Client: The target is a NIPSNAP protein from Paraburkholderia, possibly one domain of it. The binder is a nanobody lying across a surface built from a helix, neighbouring strands and a loop.
Target sequence: MFYELRTYICTPGRLHAVAERFEHPVLGIFHELGIQTIGFWTTEADSKSELIYLLKWNSEAERAEKMGAFLKDPRWLEAKLSSERDGPIVESFSAKTLTPTTFSALR
Starting nanobody sequence: QVQLVESGGGLVQSGDSLRLSCTASGRISGDVLVGWYRQAPGKRRELVADIVEDDIIVYADSVKGRFTISRDNTKDTVYLQMNSLKPEDTAVYYCNAEYGPSFGFYWGKGTQVTVSS

Backbone model:
Amino acid sequence: MFYELRTYICTPGRLHAVAERFEHPVLGIFHELGIQTIGFWTTEADSKSELIYLLKWNSEAERAEKMGAFLKDPRWLEAKLSSERDGPIVESFSAKTLTPTTFSALR
Amino acid sequence: QVQLVESGGGLVQSGDSLRLSCTASGRISGDVLVGWYRQAPGKRRELVADIVEDDIIVYADSVKGRFTISRDNTKDTVYLQMNSLKPEDTAVYYCNAEYGPSFGFYWGKGTQVTVSS
């Protein structure tokens, strides 16, 4: 069991578009696939807009299977096309796998 | 790190065909979403086509019926077949790959396509 912190650096001025795409359809797809979402946050500092979210995984095999299924969902492909008609809305992306400490409330 | 290299661009006349290739230095089979984008002079980059697997495909309305995206996993290559080219298709074409399980998000350097009337 581990957590995954995913960070999208949004194209300038497009944070709302990224958030809207997550709200519809991405969260619905995550729910259907049984992807455990802990939370979603935004930050706007130093001329950077970021959408950051935390997932929980029981295993690497679960992550590979479910994220693979997400990437193949036709609703995701249509949402990406629609949201990116005027260019990419995500400038860059990173992820970290996290192991909770014994003192963390999320264990 | 994955490197993407586009090729197949050039100068052609209206009505001609071209085939673009995007070759990856890593595997693009399975859970890899590969897309073609284009950027015309003075315009923003726009999504042209996306493919995952061999058959989960979307196209921008401006290219539907004229462009076909496909992949050859034995060569780690994605193709964009562009038929009935128009001057409006003139752009730098970029390949993009998103690797779901490995968290990769990569751009190529682009290939120029110029369509004269």
């Amino acid at each position: 069991m581990f957590y995954e912190l995913r960070t999208y650096i949004c194209t300038p001025g497009r944070l709302h578009a990224v958030a809207e795409r997550f709200e519809h359809p991405v969260l619905g797809i995550f729910h259907e696939l049984g992807i455990q979402t802990i939370g979603f946050w935004t930050t706007e500092a130093d001329s950077k807009s970021e959408l950051i979210y935390l997932l929980k995984w029981n295993s690497e095999a679960e992550r590979a299977e479910k994220m693979g299924a997400f990437l193949k969902d036709p609703r995701w492909l249509e949402a990406k096309l629609s949201s990116e008609r005027d260019g990419p809305i995500v400038e860059s992306f990173s992820a970290k796998t996290l192991t909770p400490t014994t003192f963390s409330a999320l264990r | 790190q994955v490197q993407l290299v586009e090729s197949g661009g050039g100068l052609v006349q209206s009505g001609d065909s071209l085939r673009l290739s995007c070759t990856a230095s890593g595997r693009i089979s399975g859970d890899v979403l590969v897309g073609w984008y284009r950027q015309a002079p003075g315009k923003r980059r726009e999504l042209v086509a996306d493919i995952v697997e061999d058959d989960i495909i979307v196209y921008a309305d401006s290219v539907k019926g004229r462009f076909t995206i496909s992949r050859d996993n034995t060569k780690d290559t994605v193709y964009l077949q562009m038929n009935s080219l128009k001057p409006e298709d003139t752009a730098v074409y970029y390949c993009n790959a998103e690797y779901g399980p490995s968290f990769g998000f990569y751009w190529g350097k682009g290939t120029q396509v110029t369509v004269s009337s």
Each chain is numbered sequentially from its first residue. What does that surface offer a binder?

Consultant: The target's helix presents greasy side chains, Leu71, Leu77 and Leu81, beside two positive ones, Lys72 and Lys80. To one side lie the strand residues Arg6 and Phe93; to the other, a loop with Asp86, Gly87 and Pro88. In the starting design, CDR2 covers the helix, with Asp50 and Glu53 forming salt bridges to target Lys80 and Lys72. CDR1 sits alongside, CDR3 reaches the strands, and framework residues meet the loop. All structures and binding effects discussed here are computer predictions, not laboratory measurements. The starting design is the first reference.

Client: The first candidate is Glu53Asp/Ile56Leu/Tyr99Leu, two mutations in CDR2 and one in CDR3. How does it fare?

Consultant: Its predicted affinity is lower, so the reference stays. Asp53 keeps the salt bridge with target Lys72 but loses the packing Glu53 had there. Leu56 still packs on Lys72 but no longer on target Leu77, while residue 99 has no steady contact either way. Aspartate's shorter side chain may cover the lysine less well.

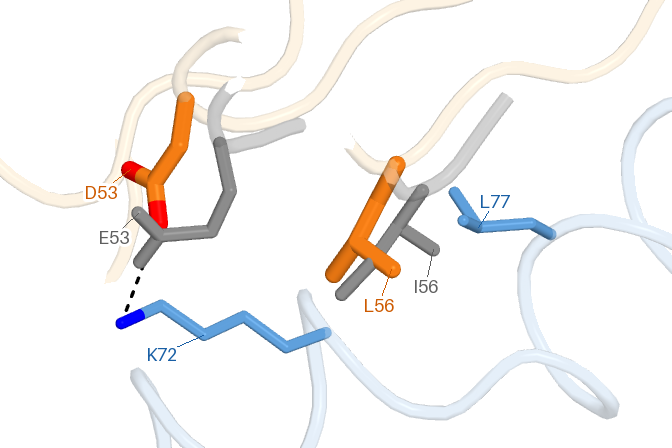
Glu53Asp and Ile56Leu near target Lys72 and Leu77, with the old side chains gray, the new ones orange and the target's residues blue. Only one of the repeated predictions is pictured each time, with dashes for its possible hydrogen bonds; the text counts only contacts that most of the models share.

Client: What about Val52Phe/Glu53Asp, both in CDR2?

Consultant: Predicted affinity falls sharply, and the reference is unchanged. Val52 packs on target Lys72 and Leu77; Phe52 keeps the lysine but trades Leu77 for Leu71. Asp53 has no steady contact, and Asp31 loses its salt bridge with Lys72. Leu47 and Asp50 also stop packing on target Lys80. The bulkier phenylalanine may be disturbing its neighbours.

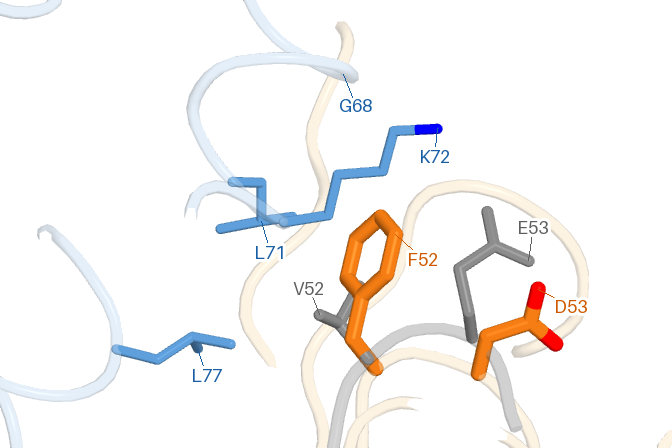
Val52Phe and Glu53Asp beside target Gly68, Leu71, Lys72 and Leu77.

Client: Next, Ile56Glu/Ile57Lys puts two charged residues into CDR2.

Consultant: The pair is predicted to be neutral, and the reference is kept. Glu56 still packs on target Lys72 but gives up Leu77, which residue 57 only grazes before and after. Asp31 loses its salt bridge with Lys72 and Leu33 its packing on Leu77, while Phe105 gains target Glu91. Glutamate's negative charge suits Lys72, which may offset some of the loss.

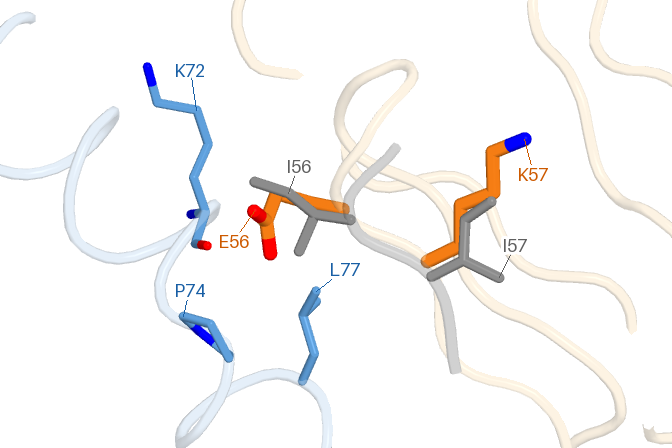
Ile56Glu and Ile57Lys near target Lys72, Pro74 and Leu77.

Client: And Asp31Leu in CDR1 with Phe103Asn in CDR3?

Consultant: This candidate is predicted to be strongly deleterious, so neither mutation is carried forward. Asp31 packs on target Gly68 and forms a salt bridge with Lys72; Phe103 packs on Glu4, Arg6, Arg63, Phe93 and Ala95. The mutant complex is not modelled reliably enough to read new contacts. Losing a charge and an aromatic ring may both contribute, but the two cannot be separated.

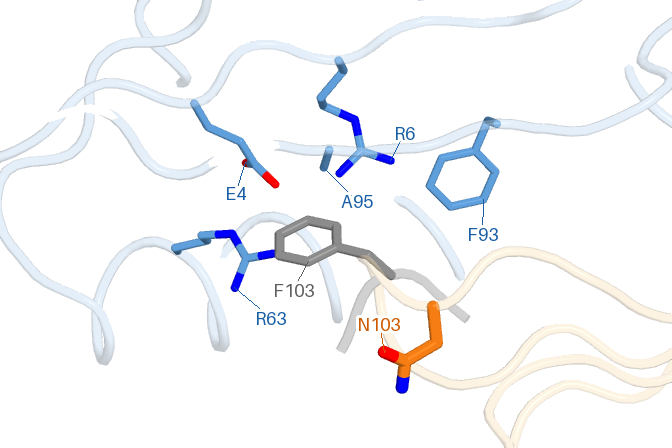
Phe103Asn near target Glu4, Arg6, Arg63, Phe93 and Ala95.

Client: Val52Glu/Val58Pro returns to CDR2. What is expected there?

Consultant: Much lower predicted affinity; the reference remains. Val52 packs on target Lys72 and Leu77, and Val58 on Leu77, Glu78 and Leu81. No trustworthy placement emerges for the mutant, so its contacts are unknown. A charged glutamate is probably a poor match for greasy Leu77, though the proline may matter as much.

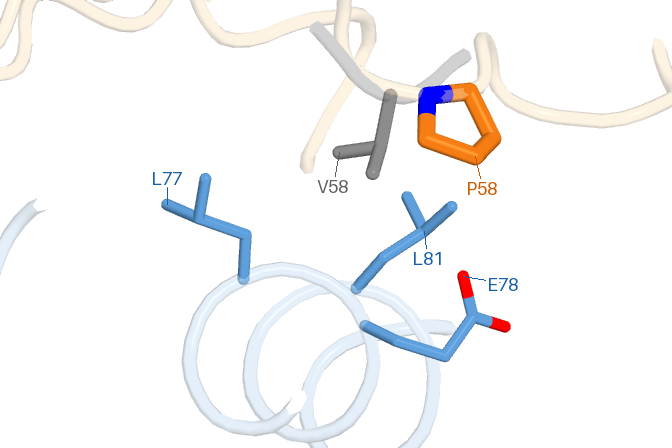
Val58Pro near target Leu77, Glu78 and Leu81.

Client: Asp50Tyr/Val58Arg also changes two CDR2 positions.

Consultant: Predicted affinity is lower, and the reference holds. The Tyr50 side chain hydrogen-bonds to the backbone of target Leu77 and packs on Leu77 and Leu81, but Asp50's salt bridge with Lys80 is gone. Arg58 merely grazes Pro74, Leu77 and Glu78, where Val58 packed firmly. Glu98 gains a salt bridge with Lys80, while Asp31 loses its own with Lys72. Removing the negative charge facing Lys80 is a likely cost.

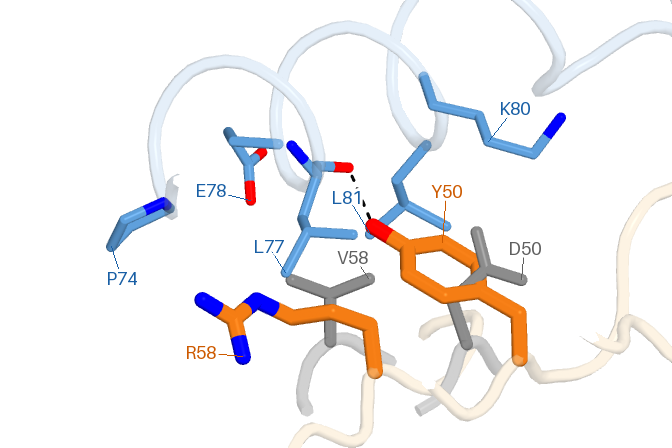
Asp50Tyr and Val58Arg around target Pro74, Leu77, Glu78, Lys80 and Leu81.

Client: Then Leu33Phe in CDR1, Ile56Val in CDR2 and Phe105Leu in CDR3, together.

Consultant: Predicted affinity drops steeply, leaving the reference as it was. Leu33 packs on target Leu71 and Leu77, Ile56 on Lys72 and Leu77, and Phe105 lightly touches Val90 and Ser92. The new arrangement is too uncertain to interpret. Phenylalanine may be too large at position 33, but three changes are mixed here.

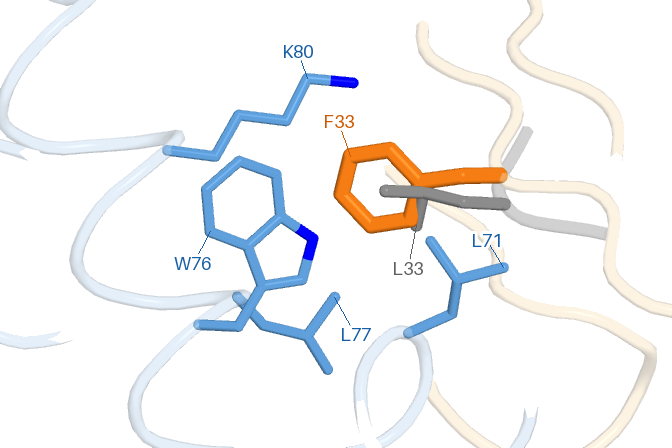
Leu33Phe near target Leu71, Trp76, Leu77 and Lys80.

Client: How about Tyr59Glu in CDR2 with Pro101Val and Phe105Leu in CDR3?

Consultant: Little change is predicted, so the reference stays in place. Val101 gains a backbone hydrogen bond to target Arg63 and packs on Ala64, and Leu105 packs on Phe93. Glu59 brushes Leu81 much as Tyr59 did. Against that, Asp31 loses its salt bridge with Lys72, Leu33 its packing on Leu71, and Asp50 its packing on Lys80. These gains and losses may roughly cancel.

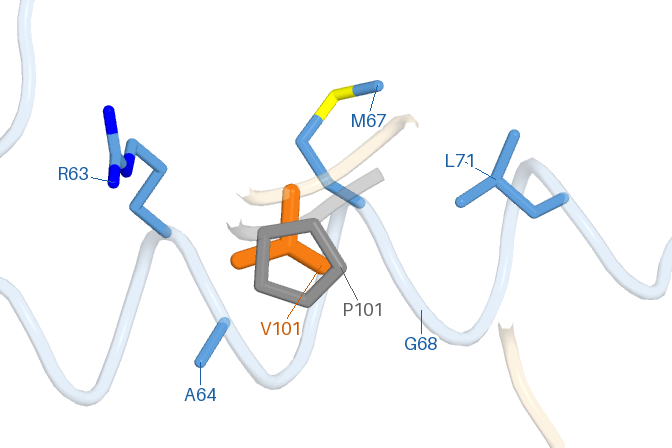
Pro101Val near target Arg63, Ala64, Met67, Gly68 and Leu71.

Client: Asp31Asn in CDR1 comes with Glu53Asp and Val58Leu in CDR2.

Consultant: The combination is predicted to be deleterious; the reference does not change. The Asn31 side chain hydrogen-bonds to the backbone of target Ala64 and still packs on Gly68, but the salt bridge with Lys72 is lost. Asp53 keeps its contacts with Lys72. Leu58 retains Leu77 and Leu81 but drops Glu78, while Val52 and Ile56 both lose Leu77. Leucine's larger size may unsettle CDR2, though no mutation is isolated.

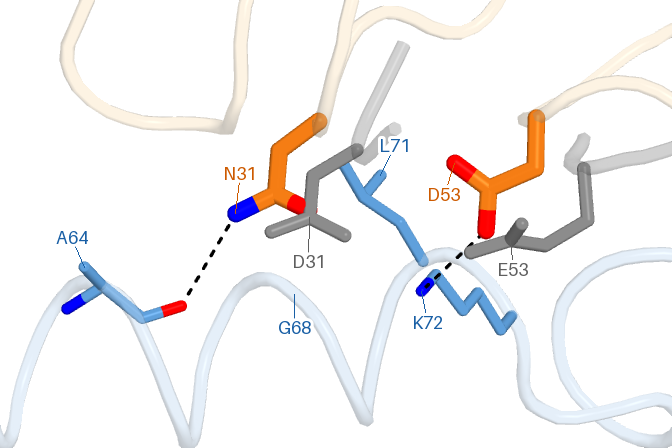
Asp31Asn and Glu53Asp near target Ala64, Gly68, Leu71 and Lys72.

Client: Leu33Gly, Val58His and Phe105Ile span all three CDRs. What is predicted?

Consultant: A large fall in affinity, so the reference survives. Leu33 packs on target Leu71 and Leu77, Val58 on Leu77, Glu78 and Leu81, and Phe105 only skims Val90 and Ser92. The mutant's position on the target is unclear. Glycine has no side chain to cover the leucines, a plausible but unproven part of the loss.

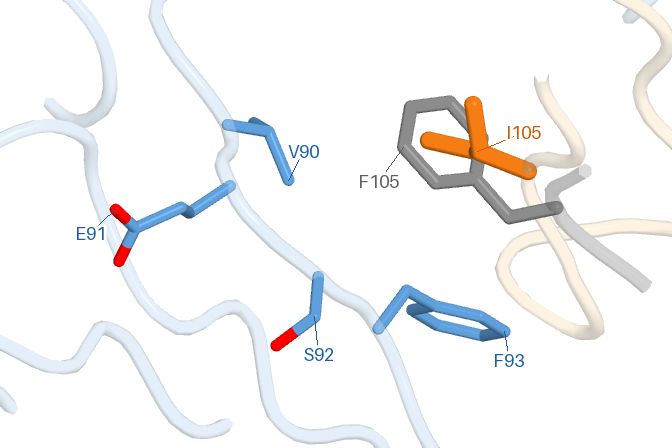
Phe105Ile, with the variant laid onto the earlier design's pose, near target Val90, Glu91, Ser92 and Phe93.

Client: Now three CDR3 mutations: Glu98Trp/Phe103Arg/Phe105Met.

Consultant: Predicted affinity is higher, and this candidate becomes the reference. Trp98 packs on target Tyr8, whereas Glu98 packed on Leu71. Met105 packs on Glu91, where Phe105 had only light touches. Arg103 has no steady contact, giving up all of Phe103's packing around Arg6 and Phe93. Tyr37 gains a hydrogen bond to Lys80 and packing on Glu84. Tryptophan's aromatic surface suits Tyr8, but the benefit belongs to the trio.

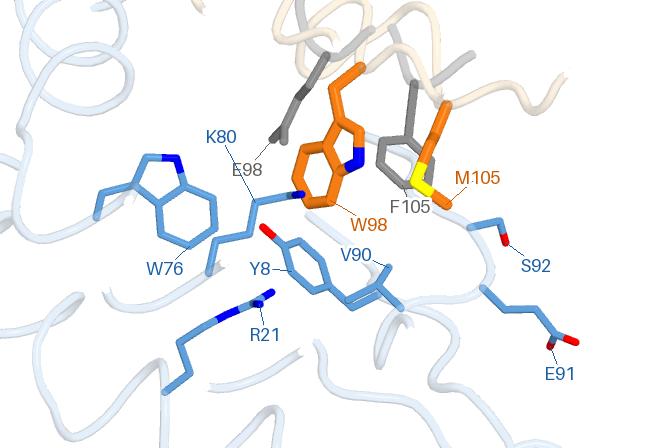
Glu98Trp and Phe105Met near target Tyr8, Arg21, Trp76, Lys80, Val90, Glu91 and Ser92.

Client: On that new reference, what does Asp50Trp/Ile56Asp do in CDR2?

Consultant: It is predicted to be severely deleterious, and the reference stands. Asp50 packs on and forms a salt bridge with target Lys80; Ile56 packs on Lys72 and Leu77. The mutant cannot be placed with confidence. Tryptophan removes the charge that pairs with Lys80, a probable contributor.

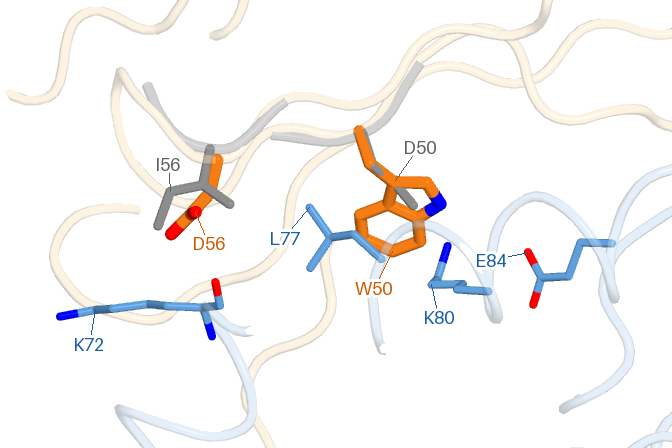
Asp50Trp and Ile56Asp, with the variant laid onto the earlier design's pose, near target Lys72, Leu77, Lys80 and Glu84.

Client: Gly100Arg/Pro101Thr alters neighbouring CDR3 residues.

Consultant: Predicted affinity is essentially unchanged, so these mutations are not adopted. Arg100 gains a backbone hydrogen bond to target Arg6 and packs on Leu71, where Gly100 had no steady contact. Thr101 touches the target as lightly as Pro101. Trp98 adds Trp76, but Arg45 loses Pro88 and Met105 loses Glu91. Like charges on Arg100 and target Arg6 may limit the gain.

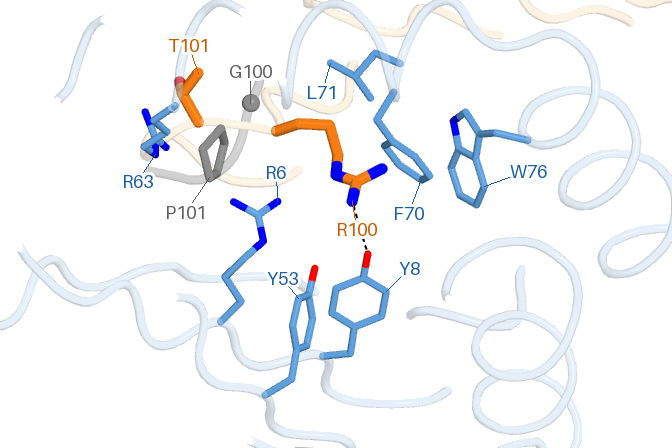
Gly100Arg and Pro101Thr near target Arg6, Tyr8, Tyr53, Arg63, Phe70, Leu71 and Trp76.

Client: Asp50Tyr and Ile56Glu in CDR2 join Pro101Val in CDR3.

Consultant: Predicted affinity falls, and the reference is retained. Tyr50 packs on target Leu77, Lys80 and Leu81, and its side chain hydrogen-bonds to the backbone of Leu77, but Asp50's salt bridge with Lys80 disappears. Glu56 keeps Lys72 without Leu77, which Val52 also loses. Val101 gains backbone hydrogen bonds to Arg6 and Arg63. Those gains apparently do not repay the losses, the missing charge pair perhaps among them.

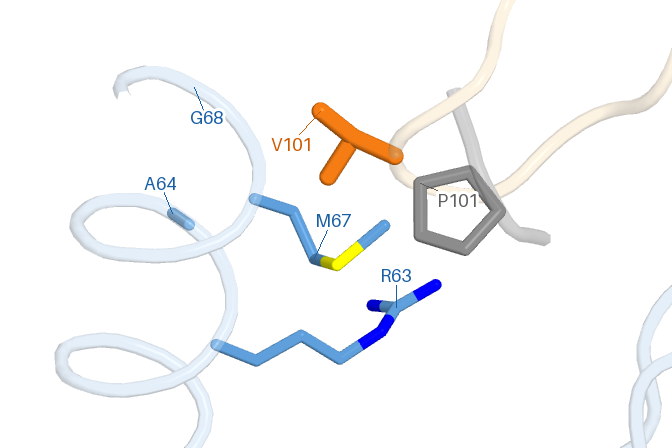
Pro101Val, with the old binder laid onto the new pose, near target Arg63, Ala64, Met67 and Gly68.

Client: Would Ile56Trp/Val58Met, two larger CDR2 side chains, behave differently?

Consultant: Predicted affinity is far lower; the reference is untouched. Trp56 keeps target Lys72 and Leu77 and even adds Pro74. Met58 keeps Leu77 but exchanges Leu81 for Glu78. These contacts do not explain so large a loss, though the added bulk may fit poorly.

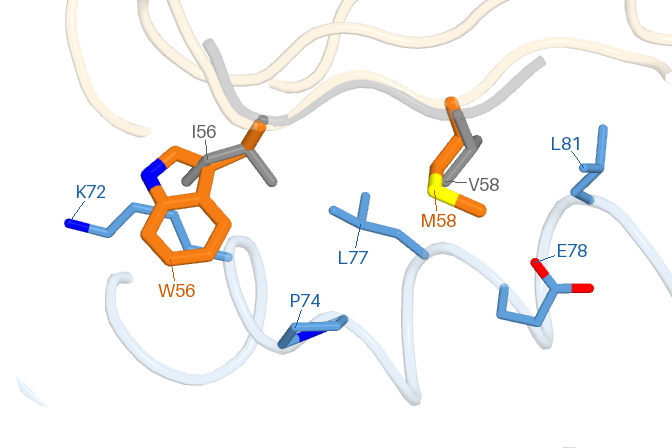
Ile56Trp and Val58Met near target Lys72, Pro74, Leu77, Glu78 and Leu81.

Client: Asp31Asn in CDR1 is now paired with Pro101Thr in CDR3.

Consultant: The pair is predicted to be beneficial and becomes the reference. Asp31 by this stage only grazes target Leu71; the Asn31 side chain hydrogen-bonds to the backbone of Ala64, and the residue packs on Gly68. Thr101 still makes light contact, while Gly100 gains a backbone hydrogen bond to Arg6 and Leu33 reaches Trp76. Val52 loses Leu77. Polar, uncharged asparagine seems well suited here, with no salt bridge left to sacrifice, but the pair shares the credit.

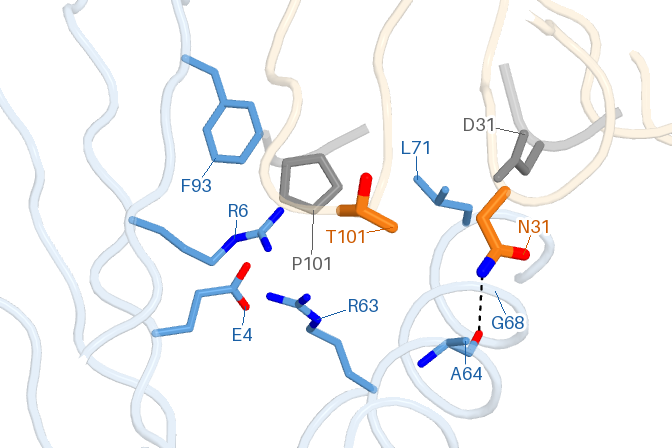
Asp31Asn and Pro101Thr near target Glu4, Arg6, Arg63, Ala64, Gly68, Leu71 and Phe93.

Client: With those two in place, what of Ile56Val in CDR2 and Ser102Asp in CDR3?

Consultant: They are predicted to be neutral together, so the reference stays. Val56 packs on target Lys72 just as Ile56 does. Ser102 grazes Glu4, Arg63 and Ala95, whereas Asp102 has no steady contact. The modest size change at 56 probably costs little here.

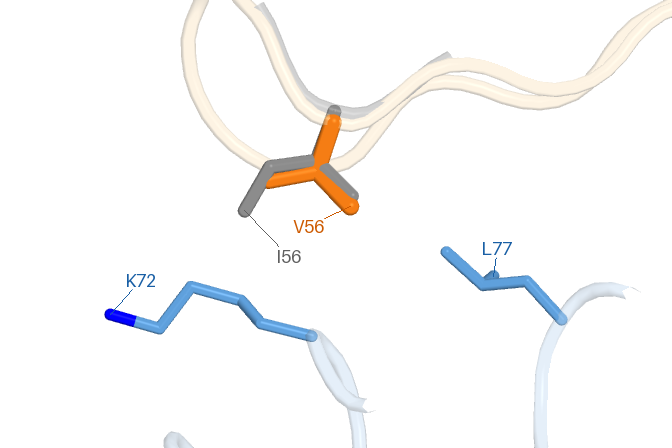
Ile56Val near target Lys72 and Leu77.

Client: And Glu53Asp/Val58Ala, again in CDR2?

Consultant: Predicted affinity is lower, and neither mutation is kept. Asp53 preserves the packing and salt bridge with target Lys72, and Ala58 still packs on Leu77. Leu47 even gains Lys80 and a backbone-to-backbone hydrogen bond with Glu84, while Met105 loses Val90. The contacts do not account for the decline; alanine's smaller surface is one possible reason.

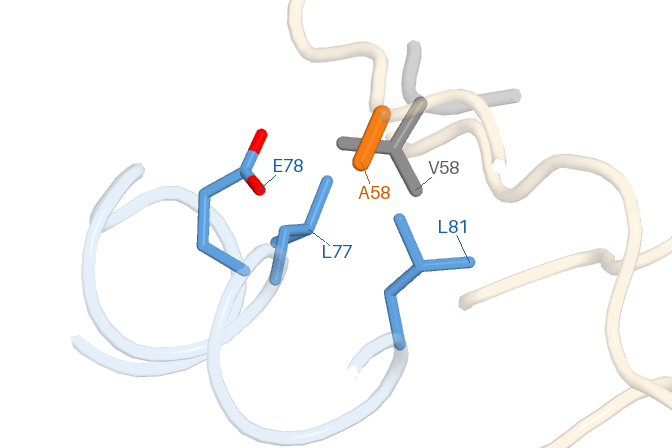
Val58Ala near target Leu77, Glu78 and Leu81.

Client: Consider Asp55Gly in CDR2 with Gly100Phe in CDR3.

Consultant: Predicted affinity rises, and the pair enters the reference. Phe100 keeps the backbone hydrogen bond to target Arg6 and adds packing on Arg6, Met67, Phe70 and Leu71. Thr101 gains a backbone hydrogen bond to Arg63 and packing on Met67. Leu33 loses Trp76 and Met105 loses Glu91. Residue 55 has no steady contact before or after. A large aromatic side chain suits this greasy patch, although Asp55Gly is not tested apart from it.

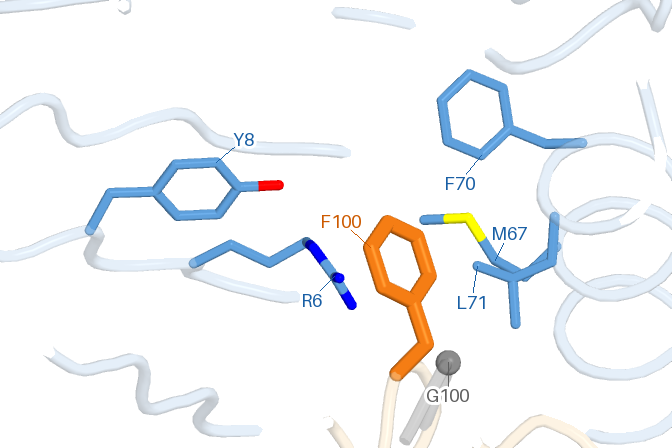
Gly100Phe near target Arg6, Tyr8, Met67, Phe70 and Leu71.

Client: Which design is best overall, and what does it contain?

Consultant: This latest reference is the best, with predicted affinity far higher than the starting design's. It carries Asp31Asn, Asp55Gly, Glu98Trp, Gly100Phe, Pro101Thr, Phe103Arg and Phe105Met.
Best design sequence: QVQLVESGGGLVQSGDSLRLSCTASGRISGNVLVGWYRQAPGKRRELVADIVEDGIIVYADSVKGRFTISRDNTKDTVYLQMNSLKPEDTAVYYCNAWYFTSRGMYWGKGTQVTVSS

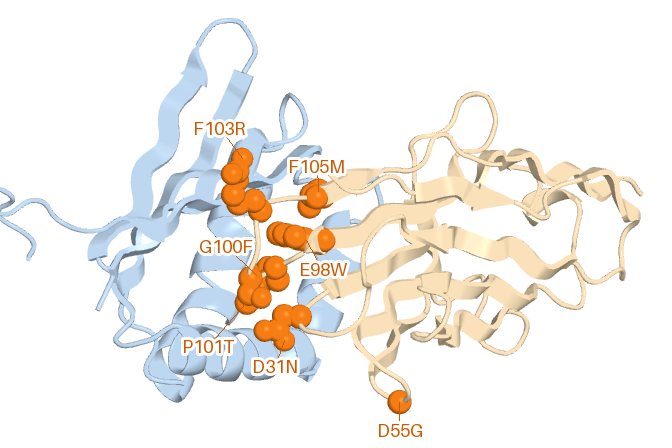
The whole final complex, with the target pale blue, the binder pale orange and the side chains that differ from the start shown as orange spheres.

Client: What, then, does this target want from a binder?

Consultant: The predictions favor a CDR2 that keeps its negative charges facing the target's lysines: Asp50 for Lys80 and Glu53 for Lys72. Tyrosine or tryptophan at 50, and aspartate at 53, appear only in candidates with lower predicted affinity, though always alongside other mutations. Val52 and Val58 are best left as compact, greasy residues over Leu77; every replacement tried there accompanies a predicted loss. Position 56 is more tolerant, since valine or glutamate can be neutral in some combinations, but the tryptophan and aspartate candidates fare badly.

In CDR1, leucine at 33 is the safest choice, as candidates with phenylalanine or glycine fall sharply. Asparagine at 31 can reach the backbone of Ala64, but its predicted value depends on its companions.

In CDR3, the predictions favor broad aromatic residues: Trp98 toward Tyr8 and Phe93, and Phe100 over Met67, Phe70 and Leu71. Thr101 and Met105 belong to the best design, though their separate contributions are unresolved. Framework residues Tyr37, Arg44, Arg45 and Trp107 hold the loop around Asp86 to Pro88 and are never varied, so keeping them is the cautious choice. Above all, avoid losing the charge facing Lys80, or placing charge or excess bulk where CDR2 meets Leu77.